# Editing a minibinder against a Clostridium gasigenes HD/PDEase domain protein

The target is an HD/PDEase domain-containing protein from Clostridium gasigenes.

Target sequence: MERVNKILYNKKYKDLLNKLNEIEKERVFCKHNMEHFLDVARIAYIKVLEEGLNYNKEVIYAIALLHDMGRVLQYENGTPHEMGSITIAKDILDEIDFSLEEKELIIESIKDHRGEGSSQLSKIISKSDKLSRKCFICDSQKDCYWDKSKKNMEIII

Starting binder sequence: QLSEEEIEEAARRLETLGPGERGRLALDLIVLANGRRPIDDEEEDRVWEMSDAEVIAEIRRRRARQ

Co-folded model of the target and the binder:
């Protein structure tokens, strides 16, 4: 996990994570924080293993750690968060020894992770993002108006 | 709950703000019109893509449900 820790301790990443936490300080539901990112990564990797797929663990974790960082740019200046996340990821990955192919896969997966993602990995990330919701222990459960189909009221992964 | 006067003032503010600040205000207003209940990430993305007129229409729509 050396390359994932290079992301975690990258100065730009740490600054963005701190900004995100501060901007979302008053957010009641479904915060975008390191706990969320690690849940997404772990669920996605469990799915990869259960399905017998060959995606690299560090690639999966890199996608999870990077995919929402563009929310900082969106909150600050309106940049679409997928575009902002791609820009941030390219900058950080330039400092890290992922292969060109791995970097392209990470960027593609971030780009496509929303909804109708076309790649197999981006679909896994999108599903894992939704599965990361711990609705069964959410302190704000009673005030959450989401459709039952969007809530995770049971442990399945 | 937002009054019609507050909605009209919000419309004027949305027109004068920069994109980031405008988007944050739009989100805050829709959550307020939604009874201070959150919206999911997909709805937030749609709000960021809405025009000012669409934001105001959505605020009125959600207010009417209450």
């Amino acid at each position: 996990m050396e390359r994932v820790n290079k992301i975690l301790y990258n100065k730009k990443y740490k600054d963005l994570l701190n900004k995100l936490n501060e901007i979302e300080k008053e957010r009641v539901f479904c915060k975008h924080n390191m706990e969320h990112f690690l849940d997404v990564a772990r669920i996605a990797y469990i799915k990869v293993l259960e399905e017998g797929l060959n995606y690299n663990k560090e690639v999966i974790y890199a996608i999870a750690l990077l995919h929402d960082m563009g929310r900082v740019l969106q909150y600050e200046n309106g940049t679409p968060h997928e575009m902002g996340s791609i820009t941030i990821a390219k900058d950080i990955l330039d400092e890290i020894d992922f292969s060109l192919e791995e970097k392209e896969l990470i960027i593609e997966s971030i780009k496509d992770h929303r909804g109708e993602g076309s790649s197999q990995l981006s679909k896994i990330i999108s599903k894992s993002d939704k599965l990361s919701r711990k609705c069964f222990i959410c302190d704000s459960q009673k005030d959450c108006y989401w459709d039952k189909s969007k809530k995770n009221m049971e442990i399945i992964i | 709950q937002l009054s019609e006067e507050e909605i009209e003032e919000a419309a004027r503010r949305l027109e004068t703000l920069g994109p980031g600040e405008r988007g944050r205000l739009a989100l805050d207003l829709i959550v307020l019109a939604n009874g201070r209940r959150p919206i999911d990430d997909e709805e937030e993305d749609r709000v960021w893509e809405m025009s000012d007129a669409e934001v105001i229409a959505e605020i009125r729509r959600r207010r009417a449900r209450q």

Every structure and binding outcome here is a computer prediction, with no measurement behind it.

## Design 1: Pro19His, Arg37Tyr and Asp40Tyr

Putting histidine in the binder's second helix and two tyrosines in the following loop gives a poorer predicted binder than the starting design, our initial reference. Neither sequence is placed on the target with confidence, so there are no reliable contacts to explain the difference.

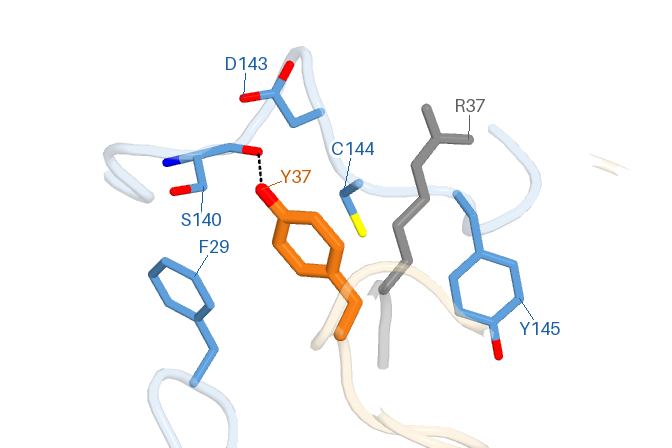
Arg37Tyr with the target's Phe29, Asp143 and Tyr145; in the close-ups, old side chains are gray, new ones orange and target residues blue. Throughout, dashed lines are the polar contacts of just the one model drawn; the description keeps to bonds found in a majority of the models.

## Design 2: Ile39Leu, Asp40Tyr and Glu43Val

Computed binding goes down with these edits to the loop and third helix. They remove two negative charges and make the surface more hydrophobic, but the binder's placement remains uncertain and the cause is unclear.

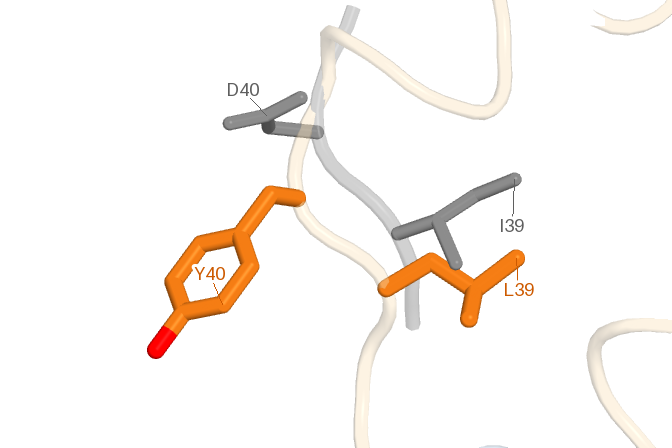
Asp40Tyr and Ile39Leu, with the old binder laid onto the new pose and no target residue near enough to draw.

## Design 3: Pro19Ala, Asp41Glu and Glu42Val

Predicted affinity is about unchanged by one edit in the second helix and two in the third. With still no dependable binding arrangement, this says little about what these positions tolerate at an interface. The starting design remains the reference.

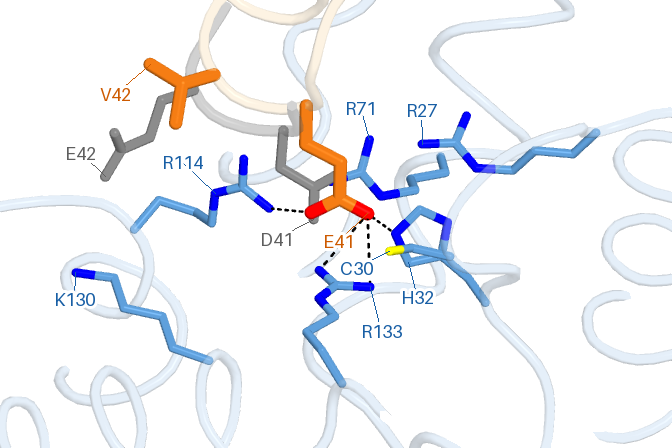
Asp41Glu and Glu42Val with target residues including Arg27, His32, Arg71 and Arg114.

## Design 4: Gly20Leu, Glu44Gln and Asp45Thr

This combination is predicted to diminish binding. It adds bulk to the second helix and neutralizes two acids in the third, but without a trustworthy structure the loss cannot be traced to either change.

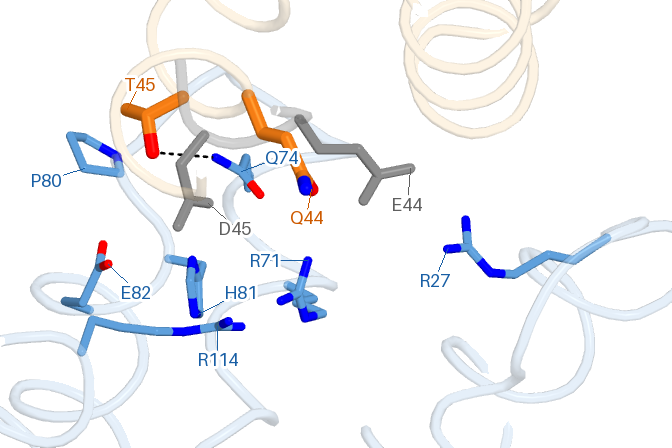
Asp45Thr and Glu44Gln with target residues including Arg27, Arg71, Gln74 and His81.

## Design 5: Arg13Leu, Gly35Pro and Trp48Tyr

Together these edits make a better predicted binder, and the model now settles on a placement. Tyr48, in the binder's third helix, rests against the target's Gln74. Pro35, in the loop, grazes the target's Phe29, while Leu13 in the first helix makes no consistent contact.

Proline restricts a backbone far more than glycine does, so it may hold the loop in a useful shape, though no edit can be credited individually. All three carry forward in the new reference.

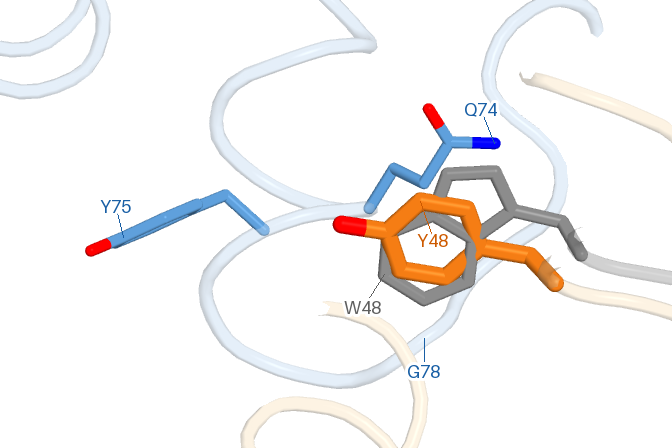
Trp48Tyr with the target's Gln74, Tyr75 and Gly78.

## Design 6: Val31Gln, Arg37Met and Val47Ile

Predicted affinity increases with this set. In the binder's loop, Arg37 lies against the target's Tyr145 and hydrogen-bonds to its backbone. Met37 gives up that bond but packs against both Tyr145 and Trp146, a plausible fit for a flexible, nonpolar side chain among aromatic rings.

In the second helix, Gln31 just reaches the target's Phe29, where valine has no lasting contact. Position 47 stays off the interface. Elsewhere, the binder's Glu44 gains a hydrogen bond to the target's Tyr75, and its Asp45 stops packing against the target's His81. The contributions cannot be separated, and all three edits join the reference.

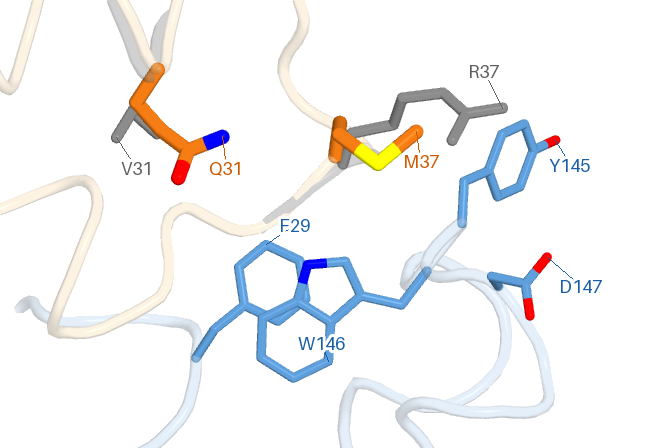
Arg37Met and Val31Gln with the target's Phe29, Tyr145, Trp146 and Asp147.

## Design 7: Gln31Phe, Asp40Gly and Asp41Trp

This design is much less likely to bind, by the model, and no longer docks convincingly. In the reference, the loop's Asp40 packs against the target's Trp146 and forms a salt bridge with Lys150. Asp41, in the third helix, hydrogen-bonds to the target's His32 and pairs with Arg71, despite lying near the target's acidic Asp68 and Asp129.

Neither glycine nor tryptophan can supply those charges, and tryptophan may crowd a polar site. The phenylalanine at position 31 could also contribute.

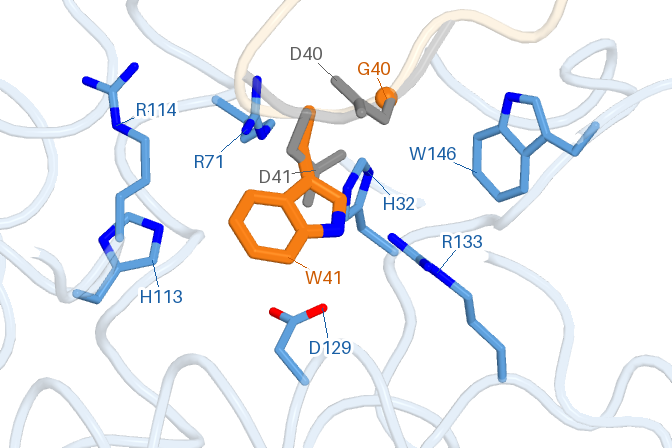
Asp41Trp and Asp40Gly, laid onto the earlier design's pose, with target residues including His32, Arg71, Asp129 and Trp146.

## Design 8: Arg36Asn

Computed binding drops sharply with this single loop edit. The binder's Arg36 lies along the target's Asp143 and Tyr145, bonding to Tyr145 both backbone to backbone and through its side chain.

Asn36 keeps the packing and the backbone pairing, but exchanges the side-chain bond to Tyr145 for one to the backbone of Asp143. That looks like a modest trade, so the size of the loss suggests that arginine's reach, or its positive charge beside an aspartate, matters.

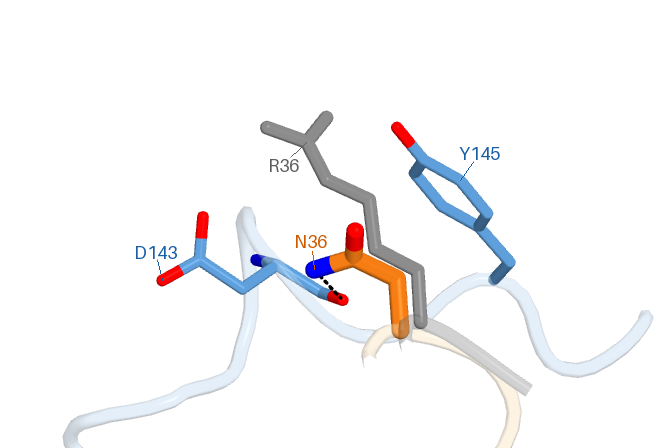
Arg36Asn with the target's Asp143 and Tyr145.

## Design 9: Glu44Asp

Shortening this third-helix acid by one carbon is predicted to diminish binding greatly, and the placement becomes unreliable. The binder's Glu44 forms salt bridges with the target's Arg27 and Arg71 while hydrogen-bonding to Tyr75. Aspartate has the same charge, so it probably lacks the reach to serve these partners equally well.

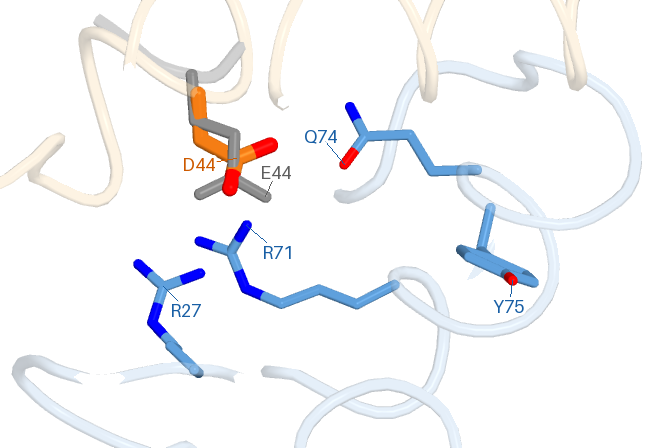
Glu44Asp with the target's Arg27, Arg71, Gln74 and Tyr75.

## Design 10: Arg24Trp, Arg36Asp and Asp41Glu

The result is a far poorer predicted binder, with no well-defined position on the target. The reference's Arg24, in the second helix, lies against the target's Tyr75 and hydrogen-bonds to its backbone, an arrangement a rigid tryptophan may not reproduce.

Asp36 puts a negative charge where arginine lies beside the target's Asp143, and Glu41 lengthens an acid already close to the target's Asp68 and Asp129. Any of these could be responsible.

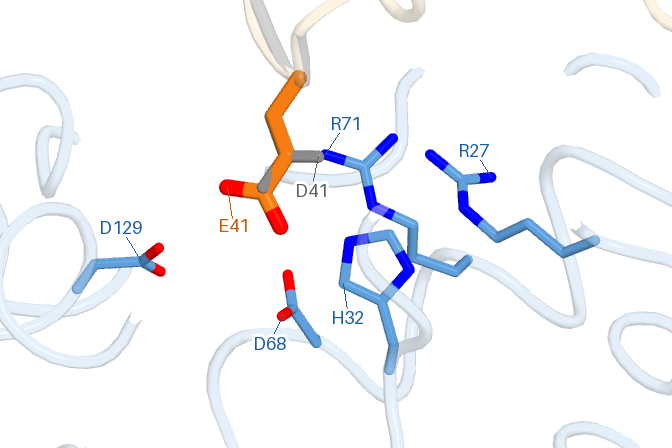
Asp41Glu, laid onto the earlier design's pose, with the target's Arg27, His32, Asp68, Arg71 and Asp129.

## Design 11: Leu27Phe

This second-helix edit is predicted to boost binding. The binder's Leu27 has no persistent contact with the target, whereas Phe27 brushes the target's Arg27. One helical turn away, the binder's Gln31 now packs properly against the target's Phe29.

The new ring's own contact is light, so it may help mainly by adjusting how the helix sits. Phe27 is kept in the reference.

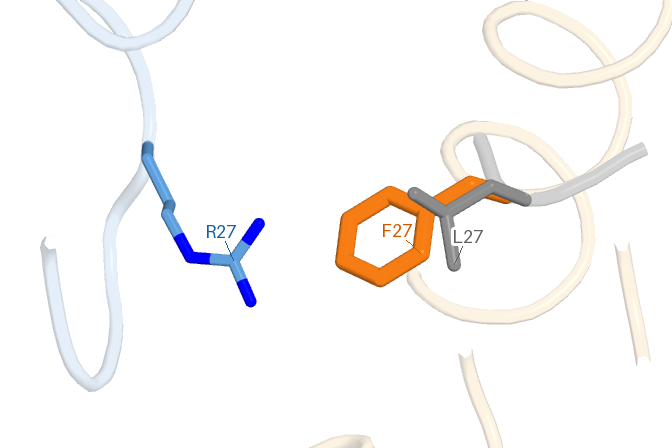
The binder's Leu27Phe edit with the target's Arg27.

## Design 12: Arg24Gln, Asp45Glu and Glu49Lys

Predicted affinity decreases with these edits. Gln24 preserves arginine's contacts with the target's Tyr75, and position 49 stays clear of the target.

The main visible change is at position 45 in the third helix. Asp45 forms a salt bridge with the target's Arg71 and hydrogen-bonds to Gln74 and His81. The longer Glu45 loses these and ends up near the target's Glu82, a like charge. This is the likeliest cost, although it is not tested alone. The binder's Asp41 also moves away from the target's Asp68, evidently without making up for it.

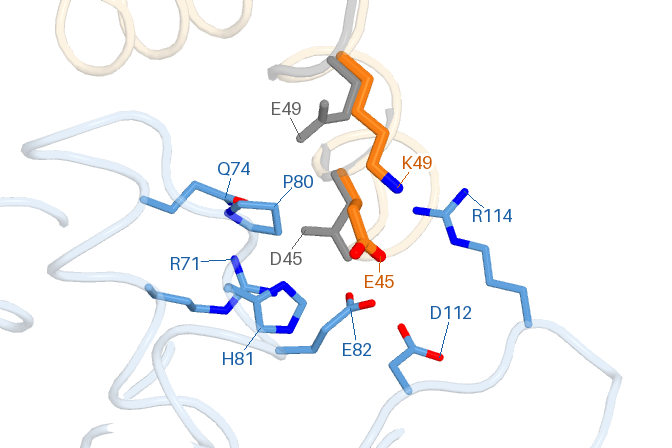
Asp45Glu and Glu49Lys with target residues including Arg71, Gln74, His81 and Glu82.

## Design 13: Ser3Thr, Asp28Ser and Arg36Asn

By the model, this variant is less likely to bind. Binder positions 3 and 28 make no regular contact with the target before or after. Asn36 again retains the packing and backbone pairing but loses the side-chain hydrogen bond to the target's Tyr145, consistent with design 8. The binder's Tyr48 also stops packing against the target's Tyr75.

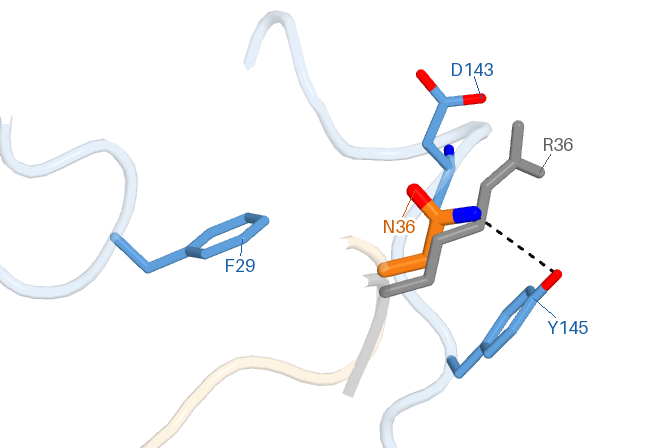
Arg36Asn with the target's Phe29, Asp143 and Tyr145.

## Design 14: Pro35His

Predicted affinity falls steeply when histidine replaces the loop's proline. Pro35 only grazes the target's Phe29, and His35 only grazes Tyr145, so direct contact explains little.

However, the binder's Arg36 loses its side-chain hydrogen bond to the target's Tyr145, and its Glu44 loses the one to Tyr75. These knock-on effects suggest that proline helps position other residues by shaping the loop.

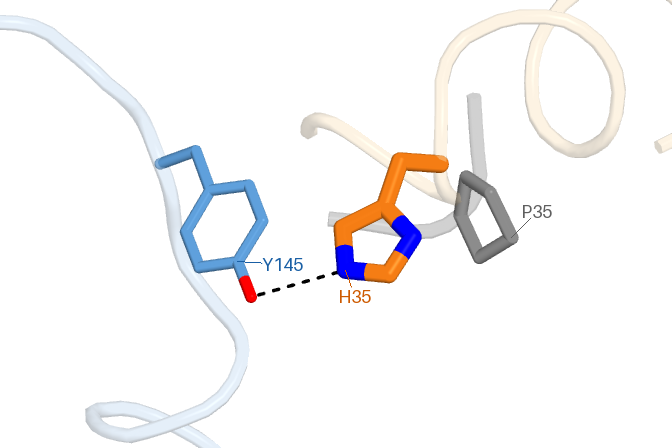
Pro35His with the target's Tyr145.

## Design 15: Gln31Phe, Asp40Arg and Glu44Gln

Computed binding goes down a long way with this trio, and the interface rearranges. Phe31 leaves the target's Phe29 and just touches Glu26. Arg40 packs against the target's Cys30, Cys144 and Trp146 but cannot pair with Lys150. Gln44 hydrogen-bonds to the target's Arg27, Gln74 and Tyr75, yet has no charge for salt bridges.

The binder's loop gains contacts with the target's Ser140, and its Asp41 pairs with Arg133. Meanwhile, the binder's Arg24 and Arg36 lose their bonds to the backbones of the target's Tyr75 and Tyr145, respectively. The new contacts appear to be poor substitutes for those they displace.

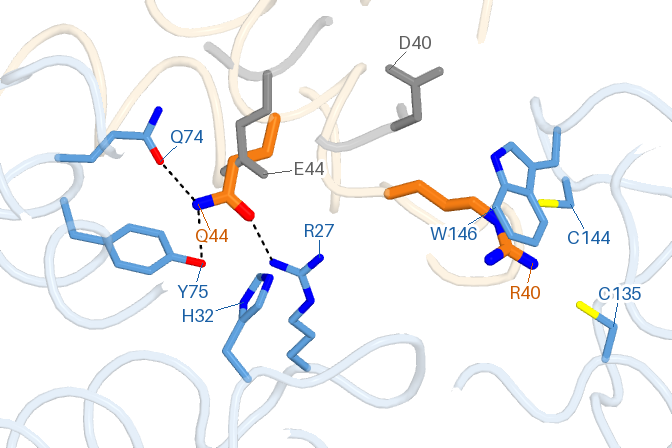
Glu44Gln and Asp40Arg with target residues including Arg27, Gln74, Tyr75, Cys144 and Trp146.

## Design 16: Gly20Ser, Arg24His and Asp41Trp

These edits are predicted to diminish binding severely, leaving the model unsure where the binder belongs. The binder's Gly20 skims the target from Gln74 to Gly78, where even serine may be too large. His24 is shorter than the arginine that reaches the target's Tyr75 backbone, and Trp41 again removes the acid that pairs with the target's Arg71. Which change matters most is unresolved.

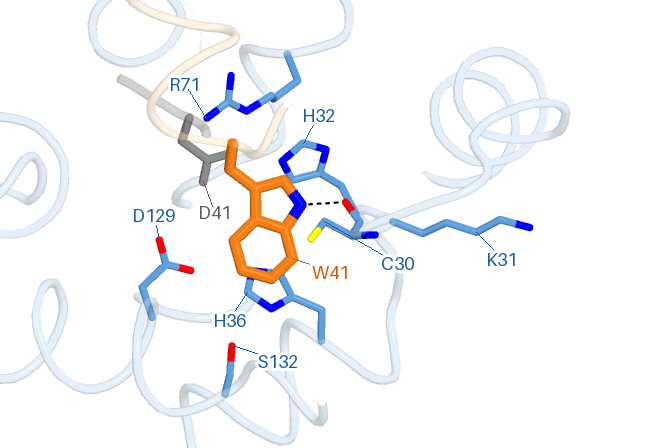
Asp41Trp with target residues including His32, His36, Arg71 and Asp129.

## Design 17: Glu44Asp

With Phe27 now in the reference, the same shortening as in design 9 again yields a poorer predicted binder, by a smaller margin. This time the contacts can be read: Asp44 keeps the salt bridges to the target's Arg27 and Arg71 but loses the hydrogen bond to Tyr75. That supports the idea that this position needs length as well as charge.

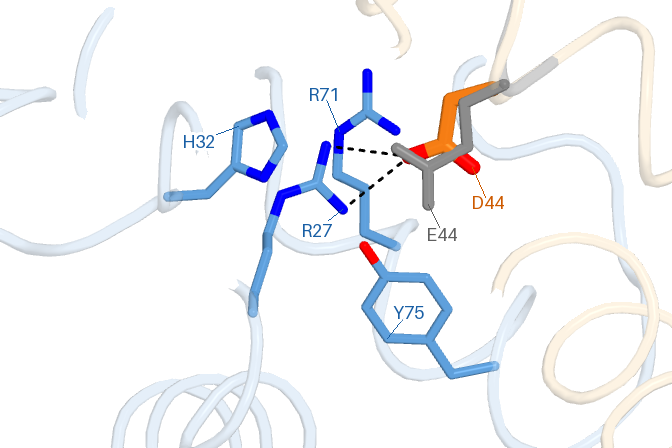
Glu44Asp with the target's Arg27, His32, Arg71 and Tyr75.

## Design 18: Gly20Asn

Giving this second-helix glycine a side chain makes the design far less likely to bind, by the model. Gly20 lies lightly along the target's Gln74 to Gly78, whereas Asn20 presses against Glu76 and Asn77. The binder's Arg24 also loses its hydrogen bond to the target's Tyr75 backbone. The added bulk probably props the helix away from the surface.

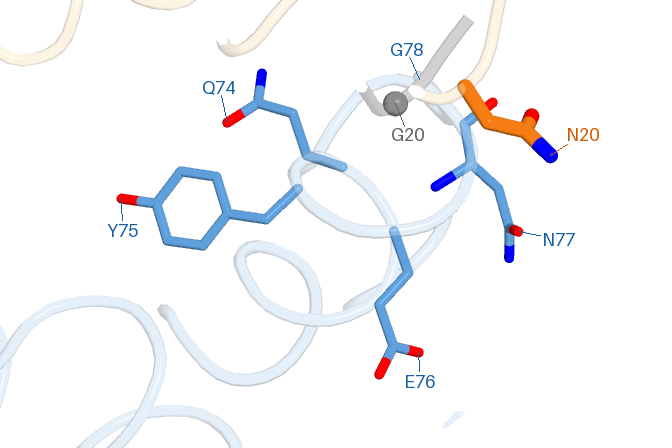
Gly20Asn with the target's Gln74, Tyr75, Glu76, Asn77 and Gly78.

## Design 19: Met37Glu

Computed binding goes down when this loop methionine becomes an acid. Met37 packs against the target's Tyr145 and Trp146, but Glu37 only brushes Trp146. A carboxylate favors water over the faces of aromatic rings, which probably explains the lost packing.

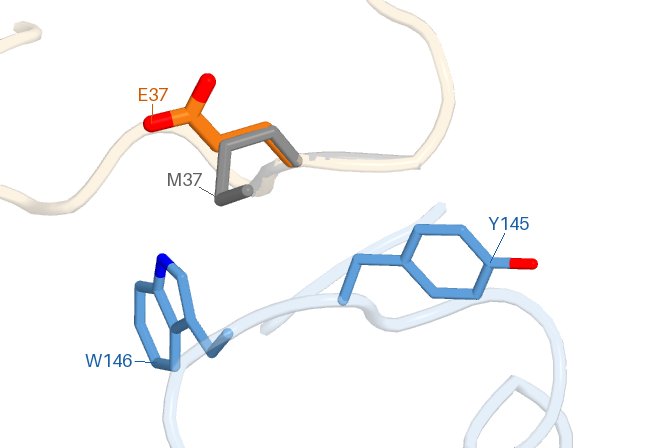
Met37Glu with the target's Tyr145 and Trp146.

## The final design

Design 11 is the best overall, carrying Arg13Leu, Leu27Phe, Val31Gln, Gly35Pro, Arg37Met, Val47Ile and Trp48Tyr. It is a far better predicted binder than the starting design, and its interface is modelled with confidence.

Final binder sequence: QLSEEEIEEAARLLETLGPGERGRLAFDLIQLANPRMPIDDEEEDRIYEMSDAEVIAEIRRRRARQ

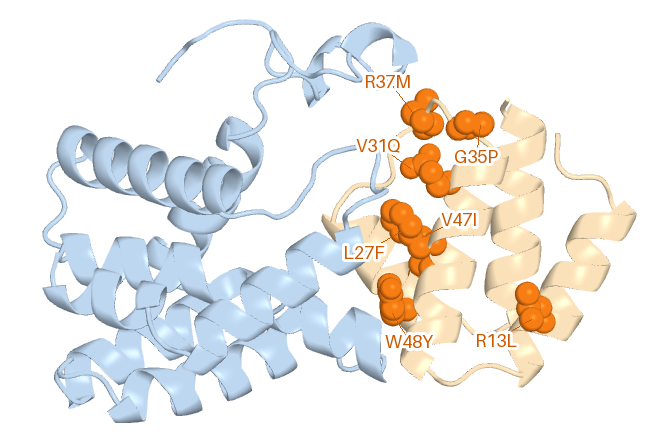
The whole final complex, with the target pale blue, the binder pale orange and side chains that differ from the start as orange spheres.

## What this target wants from a binder

The predictions favor a shaped loop against the target's Asp143 to Trp146. That means proline at binder position 35, a long arginine at 36 to bond with the target's Tyr145, and a nonpolar methionine at 37 against the aromatic rings. The binder's Pro38, never edited, packs against the target's Phe29, Cys144 and Trp146, and its Asp40 pairs with the target's Lys150.

On the third helix, they favor acids of particular lengths around the target's Arg71. Glutamate at binder position 44 also reaches the target's Arg27 and Tyr75. Aspartates at 41 and 45 fit their polar surroundings, though the evidence for them, as for Asp40, comes from combined edits. The binder's Tyr48 adds packing against the target's Gln74 and Tyr75.

On the second helix, the model prefers glycine at 20 and phenylalanine at 27, with the binder's Arg24 meeting the target's Tyr75 and its Gln31 meeting the target's Phe29. The clearest things to avoid are bulk at 20, replacing the proline at 35, shorter side chains at 36 or 44, and an acid at 37.